Nanobody mutations at a Kalirin interface

Kalirin target sequence: MNVPKRANDAMHLSMLEGVEENLAEYGDVLLQDNFTVWDPKQIIKKGRDRHLFLFDVCLIFSKEVKDSNGKSKYIFKFKLMIAEINVTEHIEGDETKFALWTGRAPISDYRIILKVEKPCFSSKSIQ

Starting nanobody (VHH) sequence: QVQLVESGGGLVQPGRSLRLSCAASGYISNIRGMAWYRQAPGKQRELVASISSRGYTYYADSVKGRFTISRDNGKNTVYLQMNSLKPEDTAVYYCNVIRNNYWGQGTQVTVSS

A model of the two together, with the target as the first chain:
């Protein structure tokens, strides 16, 4: 029997640090996965590995790091409110890439690009 | 599909209050976050407030301290209490379940002396 998703999500959430709000108030984790993320607000414009937690109202971006004992923890970087963003799929002809952006099409005020490394999580999960 | 019915809009003077209601029905996979949006003539639809399945609330800066979102989890109903209304709050107000692409007709709020 597989470990229930809720138990696994709770374990990973217990390893998430840096969020000031009570995480239980966000609701259940709908999905979590790893992505390469390109963020134009970063000074160095390279893709960075992020672990994302999707809740019903927000998407949390974190960085996985290992502690001195080799155990993983997740460091909060930022969050996006799902209701404020738009998704564009299959950018650059790549089915594993999508963009999250704000503003009115075709003009965006802020746009980040995500690439999933494992094809088990897609942009449709956020839409 | 989710069906959405907004109500409670009207014409009011500045400084007054209104309470909007939204009933969501149809297939809703688990209890999900809900939100109020608004769209004024010639502007984009914008998020006003949202509430998670567990009661976490979020407000746009333009309405913080004046508006309060709440929900009745047993009925998939969300409310927006709008106090200290201003002319710039004039818009059609829509509710939705977060990540749903279908919209109802909305309810008109007009704040005018």
């Amino acid at each position: 029997m597989n470990v229930p998703k809720r138990a696994n999500d709770a374990m990973h959430l217990s390893m998430l640090e840096g969020v000031e709000e009570n995480l239980a108030e966000y609701g259940d984790v709908l999905l979590q996965d790893n992505f390469t993320v390109w963020d134009p607000k970063q000074i160095i414009k390279k893709g960075r590995d992020r672990h994302l937690f999707l809740f019903d109202v927000c998407l949390i971006f974190s960085k996985e790091v290992k502690d001195s004992n080799g155990k993983s923890k997740y460091i909060f970087k930022f969050k996006l409110m799902i209701a404020e963003i738009n998704v564009t799929e299959h950018i650059e002809g790549d089915e594993t890439k999508f963009a999250l952006w704000t503003g009115r099409a075709p003009i965006s005020d802020y746009r980040i690009i995500l690439k999933v490394e494992k094809p088990c999580f897609s942009s449709k999960s956020i839409q | 599909q989710v069906q959405l019915v907004e109500s409670g809009g009207g014409l009011v003077q500045p400084g007054r209050s209104l309470r909007l209601s939204c009933a969501a029905s149809g297939y809703i996979s688990n209890i999900r976050g809900m939100a109020w949006y608004r769209q004024a003539p010639g502007k984009q639809r914008e998020l006003v407030a949202s509430i998670s399945s567990r009661g976490y609330t979020y407000y746009a800066d333009s309405v913080k301290g004046r508006f309060t979102i709440s929900r009745d989890n047993g009925k998939n109903t969300v409310y927006l209490q709008m106090n200290s209304l201003k002319p710039e709050d004039t818009a059609v107000y829509y509710c939705n379940v977060i990540r749903n692409n279908y919209w109802g007709q909305g309810t008109q709020v007009t704040v005018s002396s």

The site on Kalirin includes an acidic patch around Glu25, Asp28 and Asp56, and nonpolar surface from Tyr26, Val57, Met81, Ile82 and Ala83. In the starting nanobody, CDR1 and CDR2 meet the acidic patch, CDR3 lies against target Ile82, and framework Leu47 covers target Ala83 and Glu84. All structures and binding outcomes here are computed, not measured.

Numbering is sequential along each chain and follows no antibody scheme. Below, Kalirin residues are marked "target", and all others belong to the nanobody. Each mutant is made from, and compared with, the baseline, meaning the best design so far.

Mutant 1. As for Arg32Asn + Arg99Ile, the nanobody is predicted to end up binding far worse. In the baseline, CDR3 Arg99 lies against target Ile82, Ile126 and Gln127, while CDR1 Arg32 only grazes target Asp56. The mutant cannot be placed reliably, so its contacts are unknown. Losing two positive charges near an acidic site may be the cost, as may isoleucine's shorter reach.

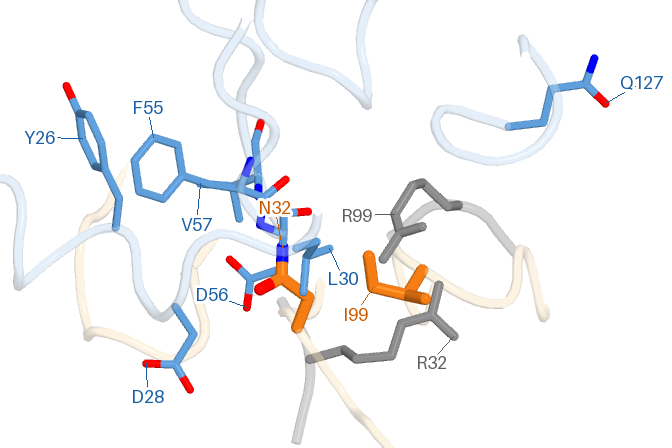
Arg32Asn + Arg99Ile overlaid on the baseline pose near target Leu30, Asp56 and Gln127, with old side chains gray, new ones orange and target residues blue. The close-ups each come from a single predicted structure, whose polar contacts are dashed; the text goes by what most predictions agree on, which may be fewer bonds.

Mutant 2. From what the model says, Arg32Asn + Arg54Ser likely diminishes binding. CDR2 Arg54 rests on target Glu25 and Gly27 and forms a salt bridge with target Asp28, which a small, neutral serine cannot do. No dependable pose emerges. Reduced attraction to the acidic patch is again plausible, though the two mutations cannot be judged separately.

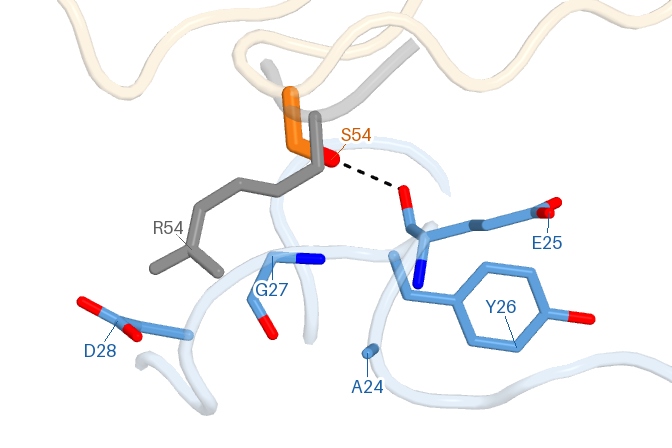
Arg54Ser beside target Glu25, Gly27 and Asp28.

Mutant 3. Versus the baseline, Ile31Asn + Arg54Pro is predicted to be the stronger binder. Pro54 gives up the salt bridge to target Asp28 but fits against target Glu25, Tyr26 and Gly27. CDR1 position 31 only brushes target Asp56, before and after. Elsewhere, Arg32 gains a salt bridge to target Asp56, Tyr56 a hydrogen bond to target Glu21, and Ile98 a contact with target Val57. Proline restricts the backbone and may settle CDR2 into a better fit, although Asn31 could also contribute. Both mutations enter the baseline.

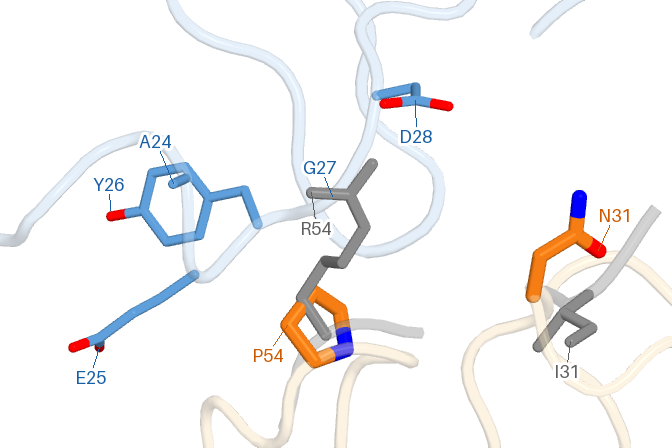
Ile31Asn + Arg54Pro, with target residues Ala24 through Asp28.

Mutant 4. The modelled interaction between Kalirin and the Arg32Lys + Ser52Gly + Arg99Leu mutant suffers greatly. Both baseline arginines now form salt bridges with target Asp56, and CDR2 Ser52 hydrogen-bonds to the backbone of target Glu25 while touching target Val57. The mutant's placement is uncertain. Lysine keeps a positive charge, but leucine has none and glycine lacks serine's hydroxyl, so several polar links may fail together.

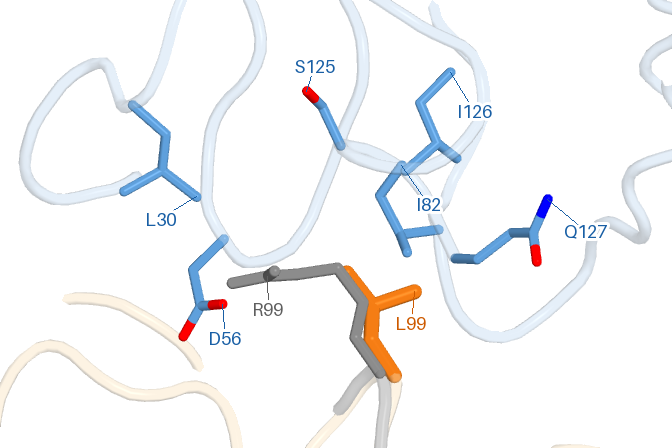
Arg99Leu overlaid on the baseline pose among target Leu30, Asp56, Ile82 and Ile126.

Mutant 5. With Tyr56Trp + Ile98Leu + Asn100Thr, the nanobody is expected to end up binding better. In CDR2, Trp56 loses tyrosine's hydrogen bonds to target Glu21 and Lys79, keeps contact with target Glu21, Glu25 and Tyr26, and extends to target Val57 and Met81. In CDR3, Leu98 stays on target Val57 and trades target Ile82 for Ala83, while Thr100 makes a marginal new contact with target Gln127. Framework Tyr37 gains a hydrogen bond to the backbone of target Ala83, and Pro54 loses touch with target Tyr26. The larger ring may bury more nonpolar surface, but no mutation is isolated here. All three are carried forward.

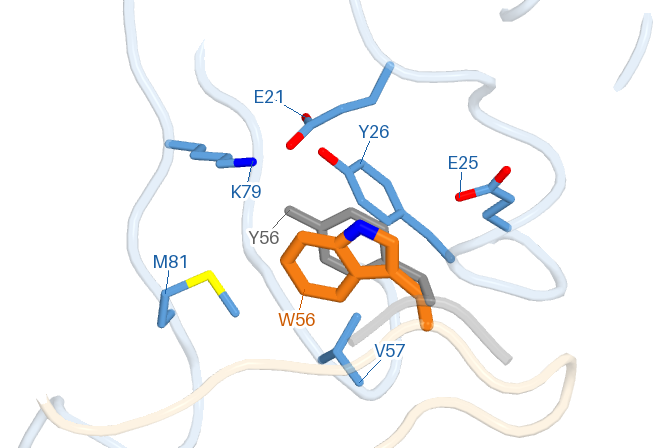
Tyr56Trp among target Glu21, Glu25, Tyr26, Val57, Lys79 and Met81.

Mutant 6. According to the model, Gly33Asn + Tyr58Phe + Arg99Tyr likely diminishes binding sharply. In the baseline, the backbone of CDR1 Gly33 hydrogen-bonds to target Asp56, and CDR2 Tyr58 hydrogen-bonds to target Glu84. Arg99 pairs with target Asp56, bonds to the backbone of target Ser125 and lies along target Leu30, Ile82 and Ile126. With no trustworthy mutant structure, the possible causes include crowding at position 33, the missing hydroxyl at 58 and the missing charge at 99.

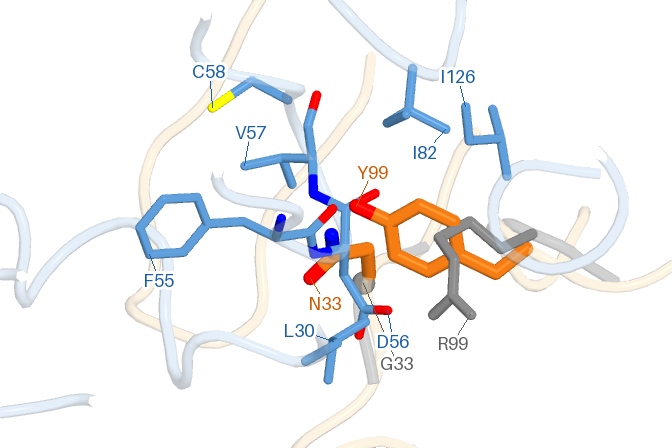
Gly33Asn + Arg99Tyr superimposed on the baseline pose near target Leu30, Asp56, Ile82 and Ile126.

Mutant 7. Against the baseline, Pro54Arg + Tyr58Asn is computed to be the weaker binder. Arg54 recovers its salt bridge to target Asp28. Asn58 still touches target Met81 but loses both the packing and the hydrogen bond that tyrosine has with target Glu84, and Arg99 slips off target Ile126. The restored salt bridge apparently does not make up for losing the tyrosine, the proline or both.

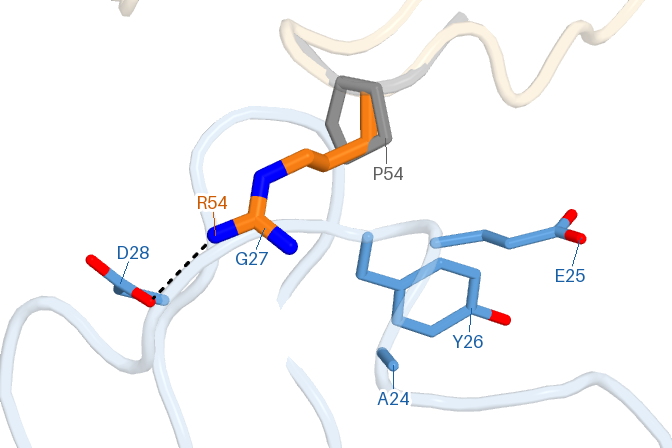
Pro54Arg beside target Glu25, Gly27 and Asp28.

Mutant 8. The predicted interaction between Kalirin and the Ser50Gly + Ser52Lys mutant suffers badly. Baseline Ser50 in CDR2 only skims target Ala83, whereas Ser52 tucks against target Tyr26 and Val57 and bonds to the backbone of target Glu25. The mutant finds no convincing position. Lysine may be too long for this spot despite the nearby acidic residues, and Gly50 may loosen the supporting strand.

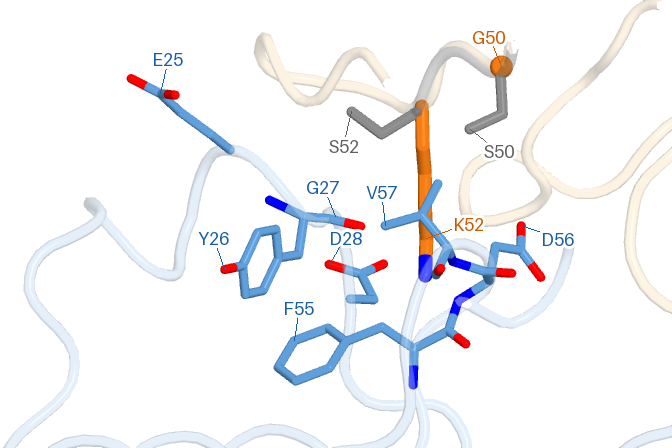
Ser50Gly + Ser52Lys overlaid on the baseline pose near target Glu25, Tyr26, Asp56 and Val57.

Mutant 9. As for Asn31His + Trp56Phe + Leu98Asn, predicted binding ends up far worse. Asn31 is peripheral, but Trp56 spans a broad surface from target Glu21 to Met81, and Leu98 covers target Val57 and Ala83. The new contacts cannot be assigned. A smaller ring and a polar amide would probably cover these partly nonpolar surfaces less well.

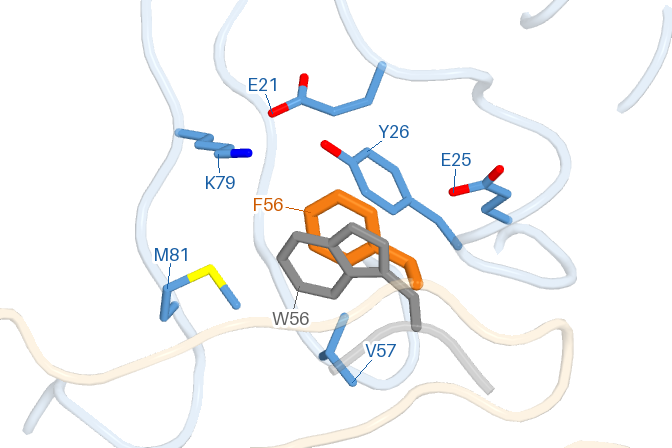
Trp56Phe among target Glu21, Tyr26, Val57 and Met81.

Mutant 10. From what the model says, Thr57Ala likely enhances binding. This CDR2 position has no consistent contact with Kalirin as either threonine or alanine, and neighboring Trp56 loses its contact with target Val57. The contacts do not explain the gain. Ala57 joins the baseline.

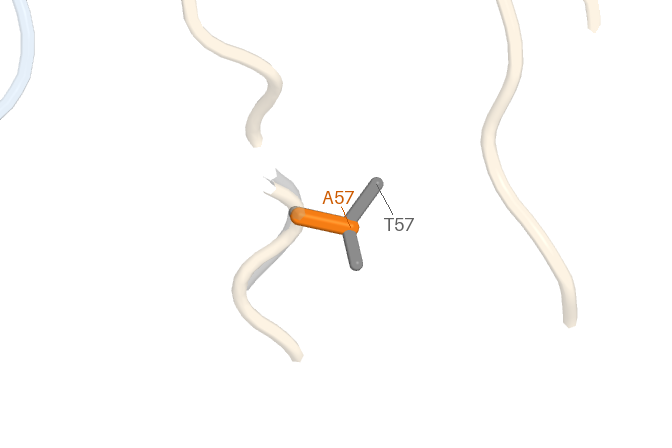
Thr57Ala, with no target residue near enough to be drawn.

Mutant 11. Versus the baseline, Pro54Gln + Trp56Asn + Leu98Lys is expected to be much the weaker binder. Pro54 sits against target Glu25 and Gly27, Trp56 against target Glu21, Glu25, Tyr26 and Met81, and Leu98 against target Val57 and Ala83. All three become polar or charged, and no reliable complex results. Lost packing is a likely cause, perhaps compounded by a lysine charge facing nonpolar residues.

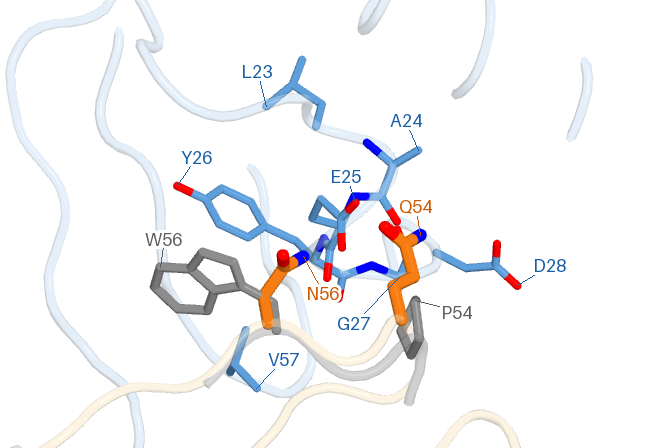
Pro54Gln + Trp56Asn superimposed on the baseline pose near target Glu25, Tyr26, Gly27 and Val57.

Mutant 12. The computed interaction between Kalirin and the Trp56Ile + Leu98Val + Arg99Leu mutant suffers severely. Its pose is unresolved, but each new side chain is smaller than the one it replaces. Ile56 and Val98 may fall short of the surfaces around target Tyr26 and Val57, and Leu99 cannot reproduce arginine's polar links to target Asp56 and Ser125. Hydrophobicity alone seems insufficient.

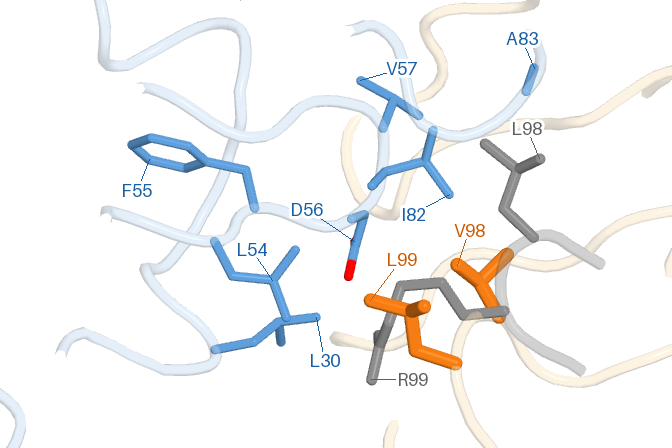
Leu98Val + Arg99Leu near target Leu30, Asp56, Val57, Ile82 and Ala83.

Mutant 13. With Ser52Asn, the nanobody is predicted to end up binding far worse. This single mutation isolates the serine that bonds to the backbone of target Glu25, next to target Tyr26 and Val57. The mutant cannot be positioned with confidence. Since asparagine can also form hydrogen bonds, the result suggests that serine's small size and geometry matter.

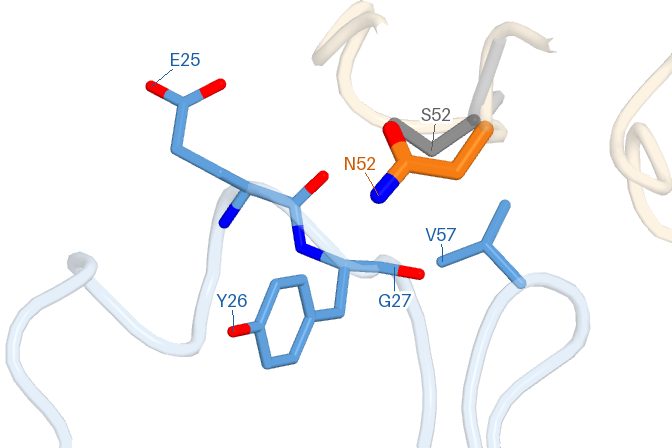
Ser52Asn overlaid on the baseline pose beside target Glu25, Tyr26, Gly27 and Val57.

Mutant 14. The model indicates that Ile51Phe likely diminishes binding greatly. Ile51 in CDR2 makes only glancing contact with target Val57, and the mutant has no clear bound arrangement, so direct contacts explain little. This position usually faces into the nanobody's own fold, where a bulky ring could displace the loop that carries Ser52.

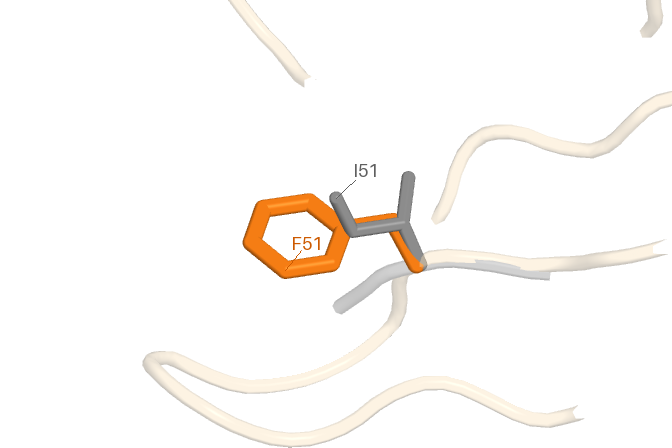
Ile51Phe overlaid on the baseline pose, with no target residue close enough to show.

Mutant 15. Compared with the baseline, Ser52Gly + Pro54Gly + Tyr58Arg is predicted to be a far weaker binder. The mutations remove the hydroxyl that bonds to target Glu25, the ring resting on target Glu25 and Gly27, and the aromatic side chain over target Met81 and Glu84. Arg58 could in principle pair with target Glu84, but no credible pose supports this. Two glycines may also leave CDR2 too flexible.

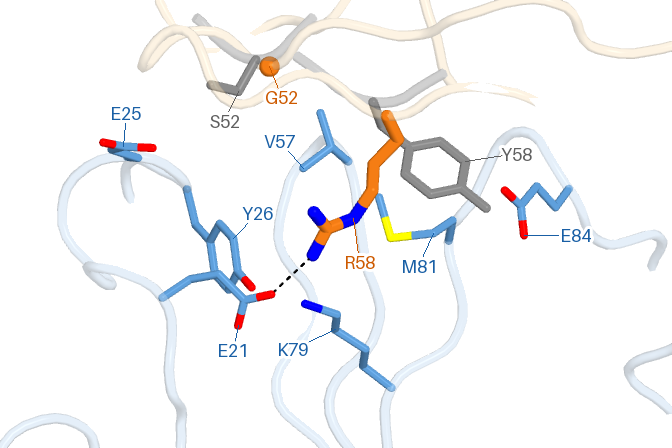
Ser52Gly + Tyr58Arg with target Glu25, Tyr26, Val57, Met81 and Glu84.

Mutant 16. The modelled interaction between Kalirin and the Gly33Gln + Leu98His mutant suffers heavily. Gly33 comes close enough to bond to target Asp56 through its backbone, so a glutamine may not fit. Histidine is more polar and rigid than leucine and may suit target Val57 and Ala83 poorly. Both explanations are tentative, since the mutant's placement is uncertain.

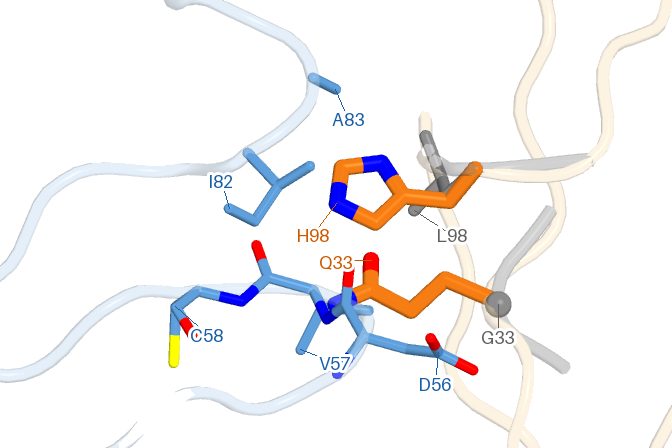
Gly33Gln + Leu98His superimposed on the baseline pose near target Asp56, Val57, Ile82 and Ala83.

Mutant 17. As for Pro54Asp, the nanobody is expected to end up binding far worse. Proline lies against target Glu25 and Gly27, while the aspartate mutant yields no dependable pose. A negative charge here would face target Glu25 and Asp28, so repulsion is a plausible cause, along with the loss of proline's backbone restraint.

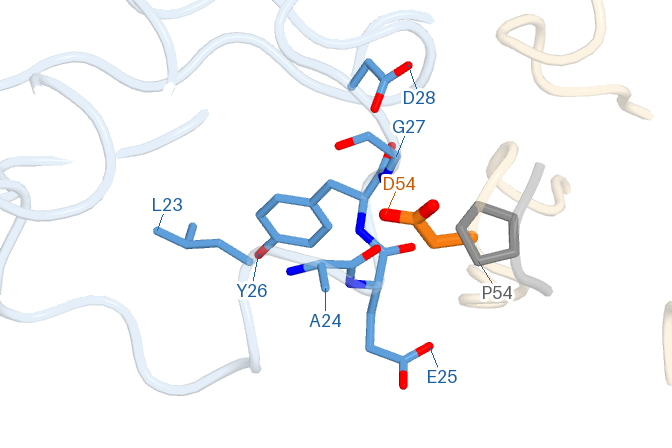
Pro54Asp overlaid on the baseline pose beside target Glu25, Gly27 and Asp28.

The best design overall is mutant 10, which carries Ile31Asn + Arg54Pro + Tyr56Trp + Thr57Ala + Ile98Leu + Asn100Thr. It is predicted to bind far better than the starting nanobody, and confidence in its modelled interface is moderate.

Final sequence: QVQLVESGGGLVQPGRSLRLSCAASGYISNNRGMAWYRQAPGKQRELVASISSPGWAYYADSVKGRFTISRDNGKNTVYLQMNSLKPEDTAVYYCNVLRTNYWGQGTQVTVSS

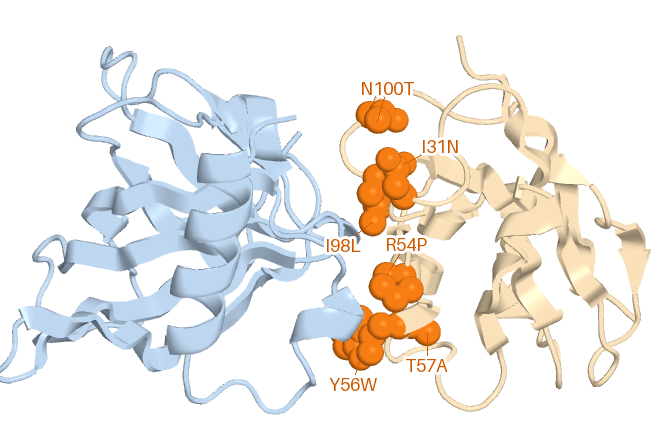
The whole final complex, with Kalirin pale blue, the nanobody pale orange and side chains that differ from the start as orange spheres.

The predictions favor a binder that meets target Asp56 with positive charge, from Arg32 and Arg99, and with the backbone of Gly33. Arg99 also provides a long side chain to lie along target Leu30, Ile82 and Ile126, while nonpolar Leu98 covers target Val57 and Ala83. The framework adds to the interface, with Tyr37 and Leu47 at target Ala83, Gln44 at target Ala105 and Glu46 at target Arg104.

In CDR2, the favored pattern is isoleucine at 51, a small hydrogen-bonding serine at 52, proline at 54, a broad tryptophan ring at 56, alanine at 57 and a tyrosine at 58 that reaches target Glu84. Only positions 51, 52, 54 and 57 are tested singly, so the preferences at other mutated positions are inferred from combinations and contacts. The clearest things to avoid are a bulky ring at 51, a larger side chain at 52 and a negative charge at 54. Combinations that replace Arg32 or Arg99, add a side chain at 33, shrink Trp56 or make position 98 polar are also predicted to bind more weakly.